# Fitting a helical minibinder to the strands of a phage tail terminator-like protein

A site built mostly from β-strands, with threonines and serines interspersed among hydrophobic and charged residues, poses a mixed chemical problem. A binder has to cover the nonpolar side chains while compensating the polar groups that it removes from water. Here the site belonged to a phage tail terminator-like protein from Endozoicomonadaceae, and the binder was a three-helix minibinder of 63 residues.

Target sequence, possibly one domain of the protein: MLSPVISALNQHLTGLDIGLPIAWENITPPDVSGSWLAVFFVPADTVGSTLGDTGLDQTTGFFQIDINAPIGGGWAELCKHSDYIQRSFRIGKQLIYDGHSVYITSSSRTGARVESGWYRQTVTINWLSYNRRDGLPGEFYQPAVTIDDTANSLLPDIFN

Starting binder sequence: SPRVERYEELFERAKVIIRRLAELLLAGEMGSPEGQALVAELARVQEEMATLDFYGWRRRRNQ

Here is the predicted structure of the unmutated complex.
């Protein structure tokens, strides 16, 4: 049931063509000396939005992206990657995979820190998905939601 | 462990906020005072979750 949500998020991230190796969750990370990403898919909650066995459920969660850079390589490249990722997962964006929709609801970013030999900053992308209770794609999922640009003004200012 | 217990505590709070923000977004109310406050709180919660490095610690241990 959550597999299409994972795929939608991963496909969008790879489609940004950042040019950095990605360590996917539960897959052996690449052996790298330069900058790299680690990603984690975290489902949080499911509630019913309609009644019946063929109704819709709403699932929420987050997609955590750790951006890792070599120590001593400066701040600017790390910030550029974090900016691009966060901007590309804008509030209200709809991602679609195999007829399933995933909406980006908000995002956050940590300050950069030295951790375990890497200079790291985390971007966390919060999402909402509608899933058919019977698990079938597309047939009864809720239509794409129109979300105005006002919601995107709530993204944190990355330079403050 | 205290680190895992703190992460789980934060995760429970994050779940509540994420749900409420999804509701506000669908209602067109993300710009409301409640929406703005919850976005700020969620950012702080998720920052602490990331600094606890729960997922990164597990990845490194398994190498």

All structures and effects on binding described here were predicted by computation, and none was measured in a laboratory. In each round a script edited the template, meaning the best design up to that point.

## 1. Leucine 42 to lysine

After the edit of leucine 42 to lysine, the predicted affinity was far lower. Leu42, in helix 2, had only grazed target Ser106 and Asn126, yet the variant could not be placed reliably on the target. Those light contacts explained little, although a charge here may have been costly to bury or disturbed the binder's own packing. The starting design remained the template.

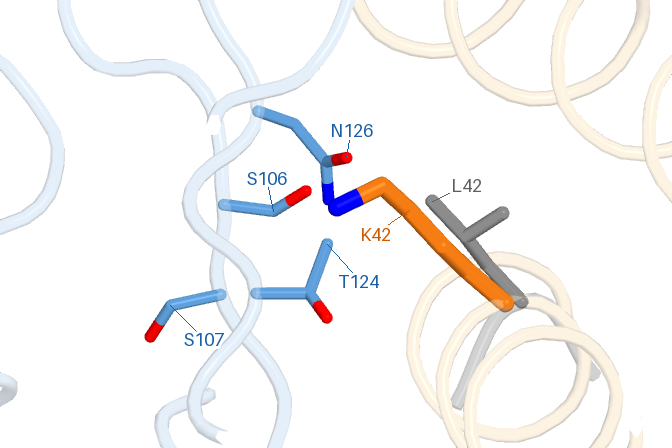
Leucine 42 to lysine, laid onto the earlier pose, with the old side chain gray, the new one orange and target Ser106, Ser107, Thr124 and Asn126 blue. Throughout, dashed lines are the polar contacts of just the one model drawn; the description keeps to bonds found in a majority of the models.

## 2. Isoleucine 18 to leucine

With isoleucine 18 changed to leucine, the binder was predicted to bind more readily. This helix 1 residue kept its contact with target Asn126 and exchanged Thr60 for Gly61. The pose shifted, costing hydrogen bonds from binder Arg19 to target Gln58 and from binder Gln46 to target Ser108. Leucine branches farther from the backbone, which may have suited the space over the glycine. Leu18 was carried forward.

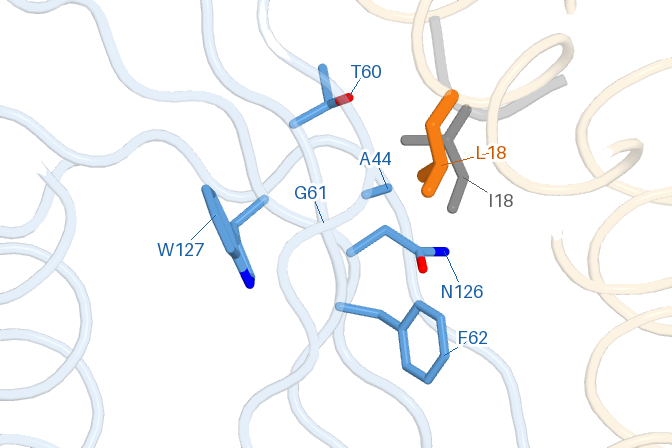
Isoleucine 18 to leucine, with target Thr60, Gly61 and Asn126.

## 3. Lysine 15 to phenylalanine, threonine 51 to alanine

The variant combining lysine 15 to phenylalanine with threonine 51 to alanine performed worse than the template in the prediction. In helix 1, Phe15 reached beyond target Ala44 to Val42 and Pro43, but the pose moved and binder Phe11 lost target Ala44 and Phe62. Position 51, in helix 2, stayed marginal. The neighboring rings possibly competed for one patch, though neither edit was isolated. Both were dropped.

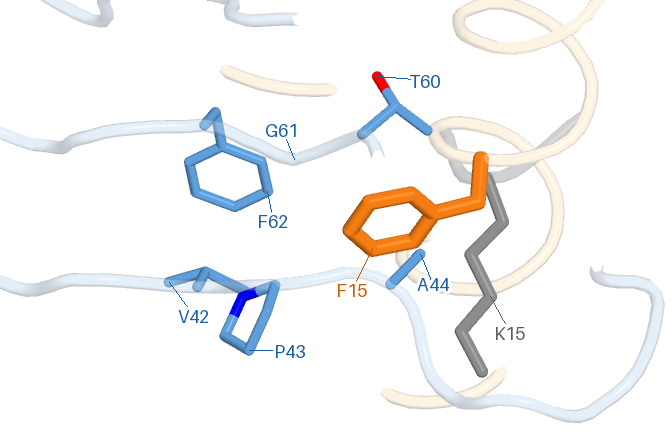
Lysine 15 to phenylalanine, with target Val42, Pro43 and Ala44.

## 4. Glycine 31 to leucine, glutamine 46 to tyrosine

After the edits of glycine 31 to leucine and glutamine 46 to tyrosine, the computed affinity was much lower. Tyr46, in helix 2, retained the hydrogen bond to target Asn126 and added packing against Phe62, while binder Ala50 lost target Thr122. Position 31 had no stable target contact in either form. Either the bulky ring or the loss of a flexible loop glycine could have been responsible, and neither edit was kept.

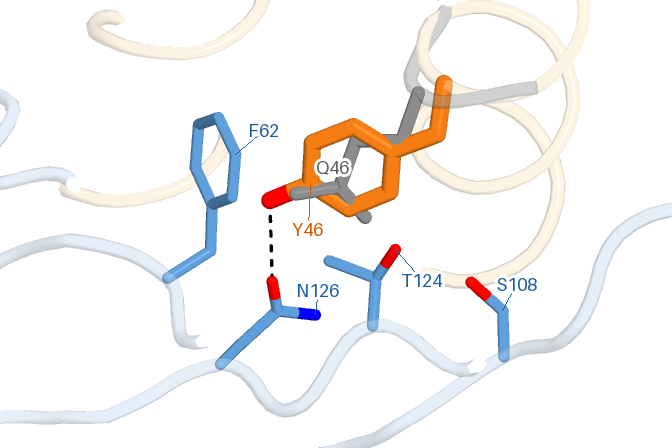
Glutamine 46 to tyrosine, with target Phe62, Thr124 and Asn126.

## 5. Tyrosine 7 to glutamate

With tyrosine 7 changed to glutamate, the binder was expected to bind less readily. Tyr7, in helix 1, had brushed target Phe62, whereas Glu7 found no lasting partner and the pose shifted. A carboxylate was probably a poorer neighbor for that aromatic surface. The template kept Tyr7.

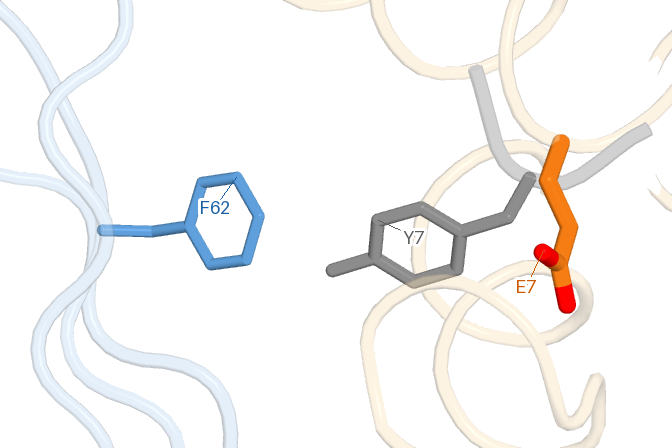
Tyrosine 7 to glutamate, with target Phe62.

## 6. Leucine 18 to methionine, arginine 58 to phenylalanine

Against the target, the variant with leucine 18 to methionine and arginine 58 to phenylalanine was predicted to perform worse than the template. Met18 stayed on target Gly61 but traded Asn126 for Phe62. Position 58, in helix 3, made no consistent contact before or after. As the pose moved, binder Thr51 gained target Arg113, but binder Leu26 and Tyr55 lost target Leu128 and Phe40, respectively. Those hydrophobic losses may have dominated. Both edits were discarded.

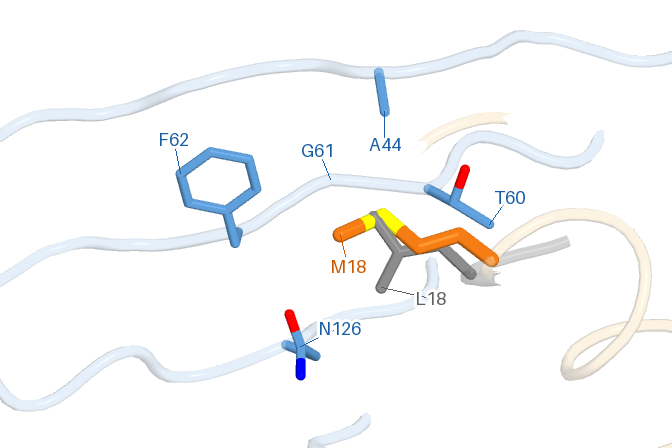
Leucine 18 to methionine, with target Gly61, Phe62 and Asn126.

## 7. Glutamate 12 to glutamine, alanine 50 to asparagine

After the edits of glutamate 12 to glutamine and alanine 50 to asparagine, the modelled affinity was higher. In helix 2, Ala50 had rested on target Thr122 and made a backbone hydrogen bond to Arg113. In a shifted pose, Asn50 lay against target Thr110 and Thr122 and hydrogen bonded to the latter, a plausible match of amide and hydroxyl. Position 12, in helix 1, had no regular target partner, but this round alone could not separate the edits. Both entered the template.

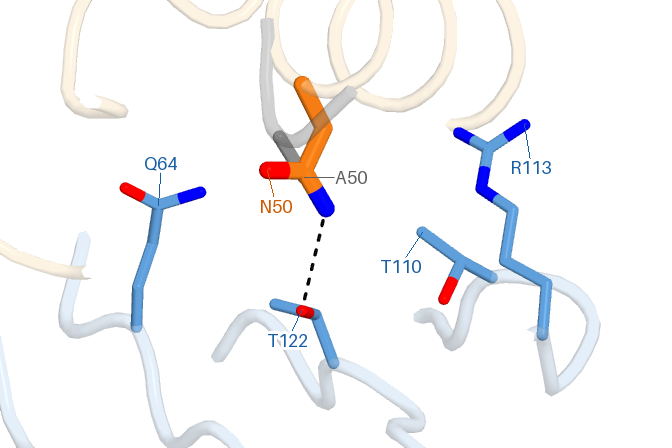
Alanine 50 to asparagine, with target Thr110, Arg113 and Thr122.

## 8. Arginine 19 to methionine, arginine 60 to isoleucine

With arginine 19 changed to methionine and arginine 60 to isoleucine, the binder was predicted to bind less readily. Met19, in helix 1, added target Asp45, Gln58 and Thr60 to the existing Val47 contact, while position 60 in helix 3 remained unengaged. Elsewhere, binder Leu25 lost target Val145 and binder Gln36 lost target Leu154. Removing a positive charge near target Asp45 may also have mattered. Both arginines were retained.

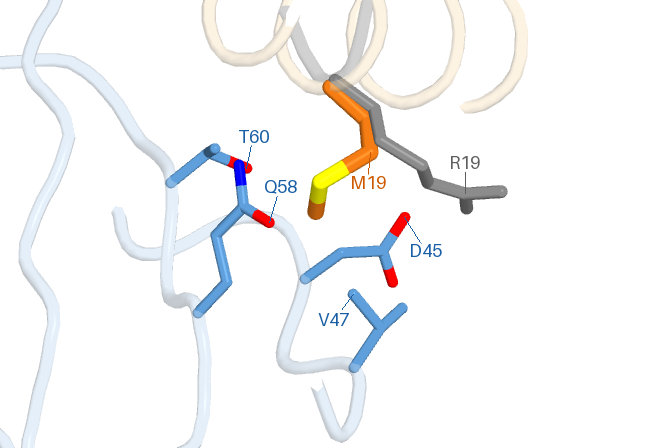
Arginine 19 to methionine, with target Asp45, Val47, Gln58 and Thr60.

## 9. Valine 39 to threonine

The valine 39 to threonine variant fared worse than the template in the model. Val39, in helix 2, had sat against target Ser106. Threonine made only a glancing contact there, and binder Gln36 lost target Leu154. Since the two side chains are similar in shape, the result suggested that a methyl served better than a hydroxyl, even beside a serine. Val39 stayed.

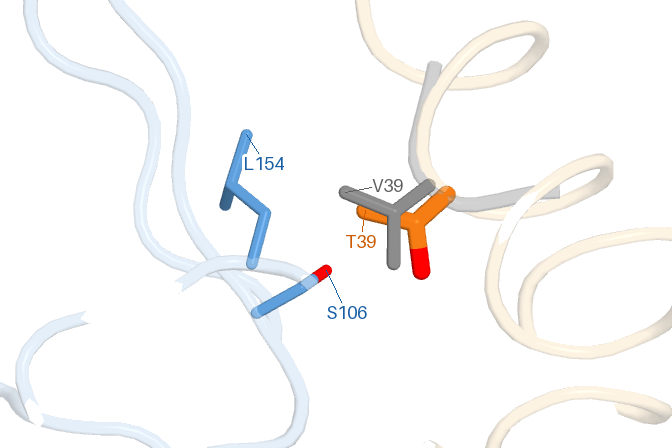
Valine 39 to threonine, with target Ser106 and Leu154.

## 10. Alanine 22 to glutamate, asparagine 62 to serine

After the edits of alanine 22 to glutamate and asparagine 62 to serine, the predicted affinity fell sharply. Ala22 in helix 1 had lain against target Leu128, and Asn62 in helix 3 against target Trp36. No dependable pose emerged for the variant. Forcing a larger, charged side chain against a leucine seemed the likelier cause, although the serine could not be excluded. The template was unchanged.

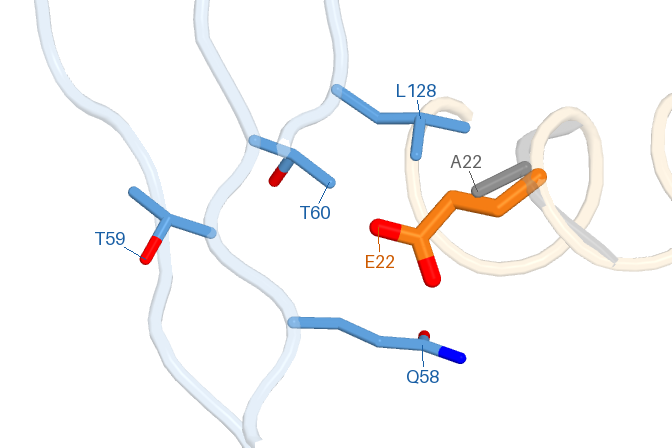
Alanine 22 to glutamate, with target Gln58, Thr60 and Leu128.

## 11. Phenylalanine 11 to leucine, glutamate 47 to arginine

With phenylalanine 11 changed to leucine and glutamate 47 to arginine, the binder was expected to bind far less readily. Phe11 had spanned target Val42, Ala44 and Phe62, whereas leucine reached only Phe62. In helix 2, Arg47 replaced packing on target Thr110 with a hydrogen bond to the Arg109 backbone. Reduced cover of the hydrophobic patch was a plausible cause, but the edits were not separated. Neither was adopted.

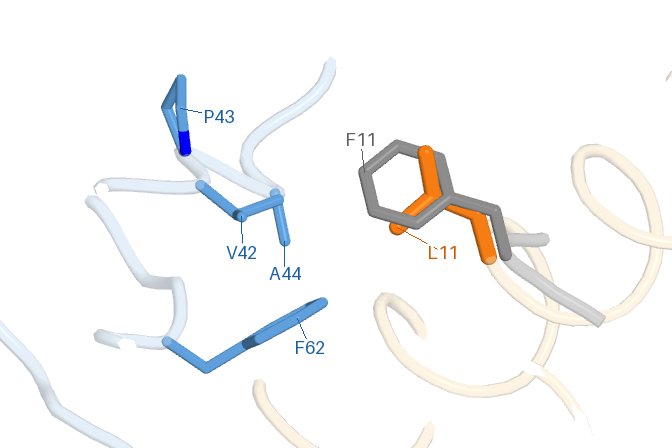
Phenylalanine 11 to leucine, with target Val42, Ala44 and Phe62.

## 12. Leucine 25 to phenylalanine

Against the target, the leucine 25 to phenylalanine variant was predicted to perform on par with the template. This helix 1 position kept target Thr105, left Val145 and gained Gly92, Tyr103 and Pro143. The pose shifted, bringing binder Leu18 onto target Thr60 but costing binder Asn50 its packing on target Thr122. Gains and losses may have cancelled, and the template stood.

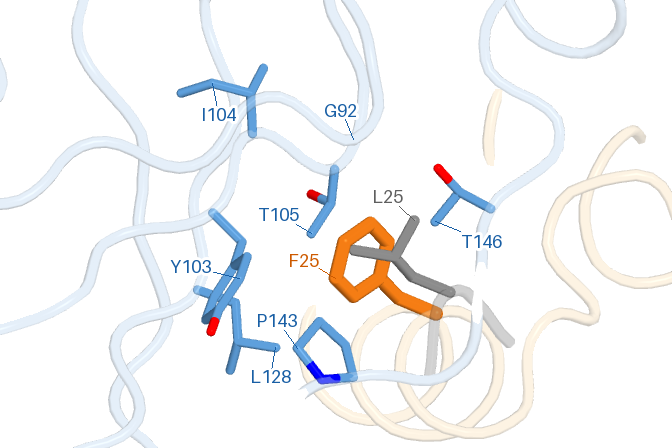
Leucine 25 to phenylalanine, with target Gly92, Tyr103, Thr105 and Pro143.

## 13. Asparagine 50 to alanine

After the edit of asparagine 50 to alanine, the computed affinity was lower. Alanine lost the hydrogen bond to target Thr122 and merely skimmed the surrounding residues, and binder Arg59 lost its salt bridge to target Asp66 as the pose moved. Because binder Gln12 remained in place, this reversal pointed to asparagine as the useful edit of round 7. Asn50 was kept.

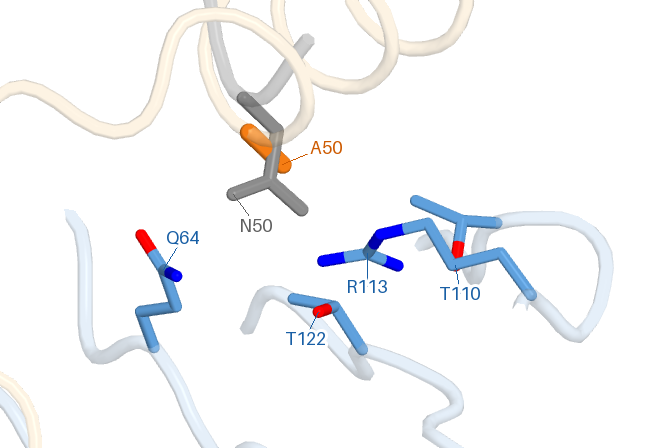
Asparagine 50 to alanine, with target Thr110, Arg113 and Thr122.

## 14. Phenylalanine 11 to asparagine, arginine 59 to lysine

With phenylalanine 11 changed to asparagine and arginine 59 to lysine, the binder was predicted to bind much less readily. The modelled complex was too uncertain to assign contacts. A small amide was probably a poor substitute for the ring over target Val42, Ala44 and Phe62, consistent with round 11. However, Arg59 in helix 3 had paired with target Asp66, so its replacement might have contributed. Both edits were rejected.

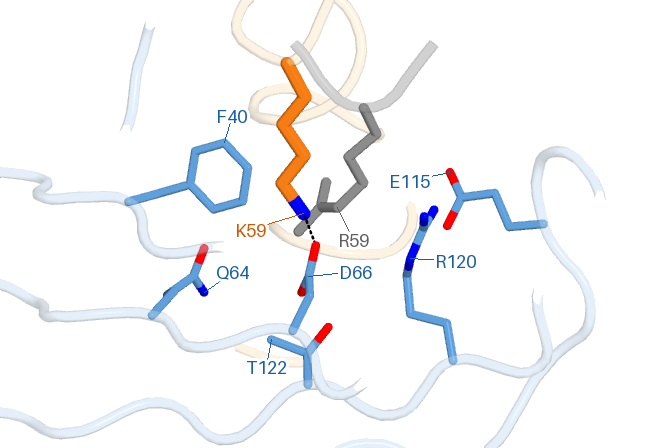
Arginine 59 to lysine, with target Phe40, Asp66 and Arg120.

## 15. Leucine 18 to phenylalanine, arginine 59 to lysine

The variant with leucine 18 to phenylalanine and arginine 59 to lysine performed far worse than the template in the prediction. Again no trustworthy pose was found. A rigid ring may have been too large for the space Leu18 occupied by target Gly61 and Asn126. Yet Lys59 was shared with the previous round and could have affected both results. The template stayed as it was.

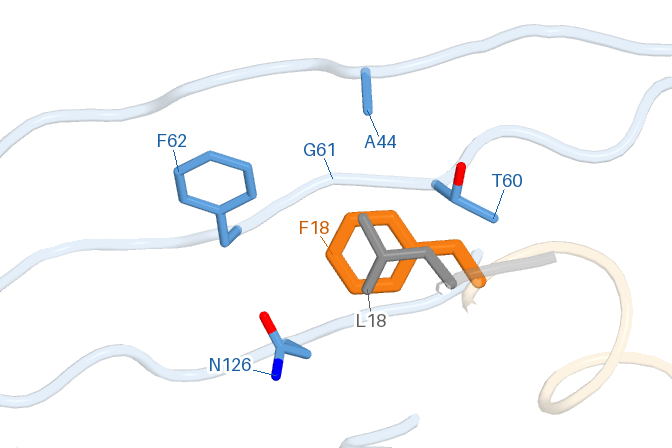
Leucine 18 to phenylalanine, with target Thr60, Gly61 and Asn126.

## 16. Leucine 25 to phenylalanine, arginine 58 to tyrosine

After the edits of leucine 25 to phenylalanine and arginine 58 to tyrosine, the predicted affinity was higher. Phe25 met target Gly92, Tyr103, Thr105 and Ile147. Arg58 had rested on target Phe40, whereas Tyr58 covered Phe40 and Val42 and hydrogen bonded to Glu25 and the Phe41 backbone. In the shifted pose, binder Gln46 and Asn50 gained hydrogen bonds to target Ser108 and Gln64, respectively, while binder Arg59 lost its salt bridge.

Since Phe25 alone had been neutral on this template, the gain appeared to come from Tyr58, alone or in concert with Phe25. Both edits were carried forward.

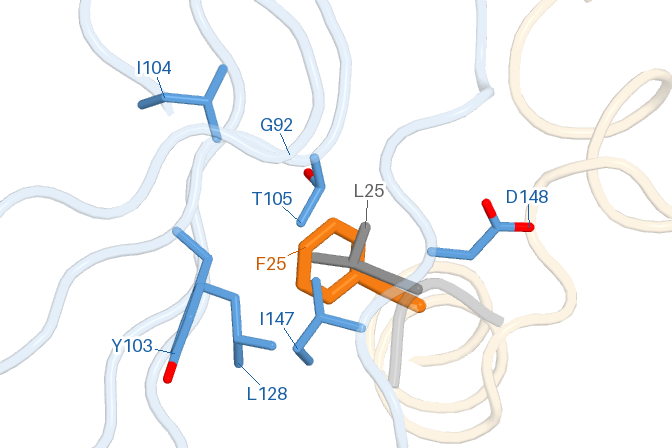
Leucine 25 to phenylalanine, with target Gly92, Tyr103, Thr105 and Ile147.

## 17. Phenylalanine 54 to methionine, tryptophan 57 to tyrosine

With phenylalanine 54 changed to methionine and tryptophan 57 to tyrosine, the binder was expected to bind less readily. In helix 3, Phe54 had covered target Phe40, Val42 and Gln64, and Trp57 had leaned on target Val42. Neither replacement held a contact, and the pose shifted. The original rings probably helped seat this helix, although their separate contributions were unresolved. Both stayed in the template.

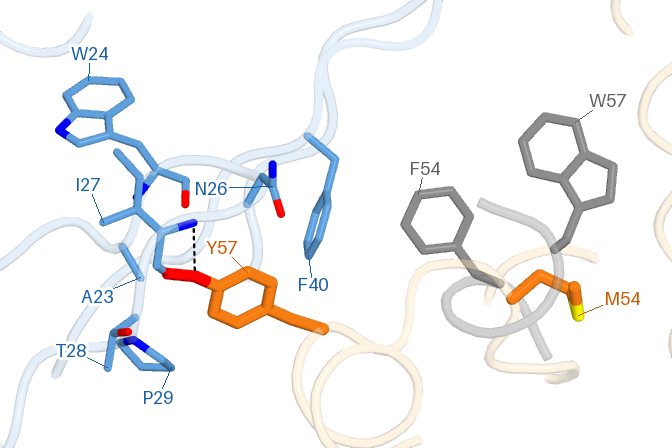
Tryptophan 57 to tyrosine and phenylalanine 54 to methionine, with the old binder laid onto the new pose beside target Trp24, Ile27, Pro29 and Phe40.

## 18. Glutamine 46 to asparagine

Against the target, the glutamine 46 to asparagine variant was predicted to perform far worse than the template. Gln46 had lain against target Thr124 and hydrogen bonded to Ser108 and Asn126. The variant adopted a different pose, with Asn46 bonding to target Arg90 and the backbone of Gly92 and Gln94. One methylene shorter, the amide presumably could no longer bridge its former partners. Gln46 was retained.

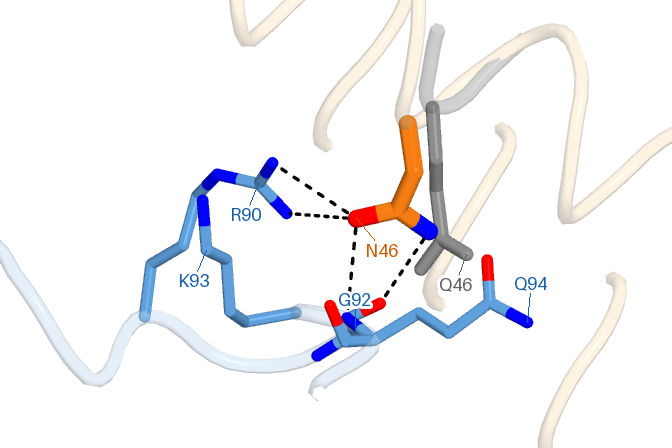
Glutamine 46 to asparagine, with the old binder laid onto the new pose beside target Arg90, Gly92, Lys93 and Gln94.

## The best design and the preferences of the site

The best design was the template from round 16, which carried Gln12, Leu18, Phe25, Asn50 and Tyr58. It was predicted to perform far better than the starting binder, and its interface was modelled with confidence.

Final binder sequence: SPRVERYEELFQRAKVILRRLAELFLAGEMGSPEGQALVAELARVQEEMNTLDFYGWYRRRNQ

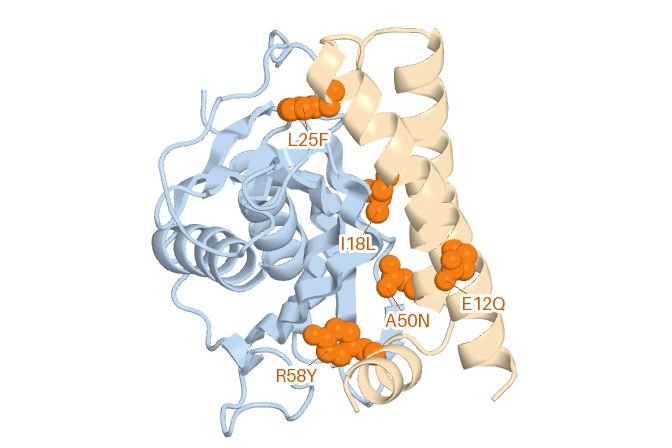
The final complex, with the target pale blue, the binder pale orange and the side chains that differ from the start as orange spheres.

The predictions favored aromatic cover of the hydrophobic patch formed by target Phe40, Val42, Ala44 and Phe62. Binder Phe11, Phe54, Trp57 and Tyr58 supplied it, while binder Tyr55 and Tyr58 hydrogen bonded to its polar rim. Smaller nonpolar side chains were preferred elsewhere: leucine at binder position 18 over target Gly61, alanine at 22 against target Leu128, and valine at 39 beside target Ser106. Binder position 25 accepted leucine or phenylalanine. Over the target's serines and threonines, the predictions favored amides of suitable reach, with glutamine at binder position 46 and asparagine at 50.

Single edits argued against glutamate at binder position 7, threonine at 39, lysine at 42 and shorter side chains at 46 or 50. Paired edits argued, less conclusively, against a charge at 22, a ring at 15, 18 or 46, and removing the ring at 11 or the arginine at 19. Added contact at one position often brought no predicted benefit when packing was lost elsewhere.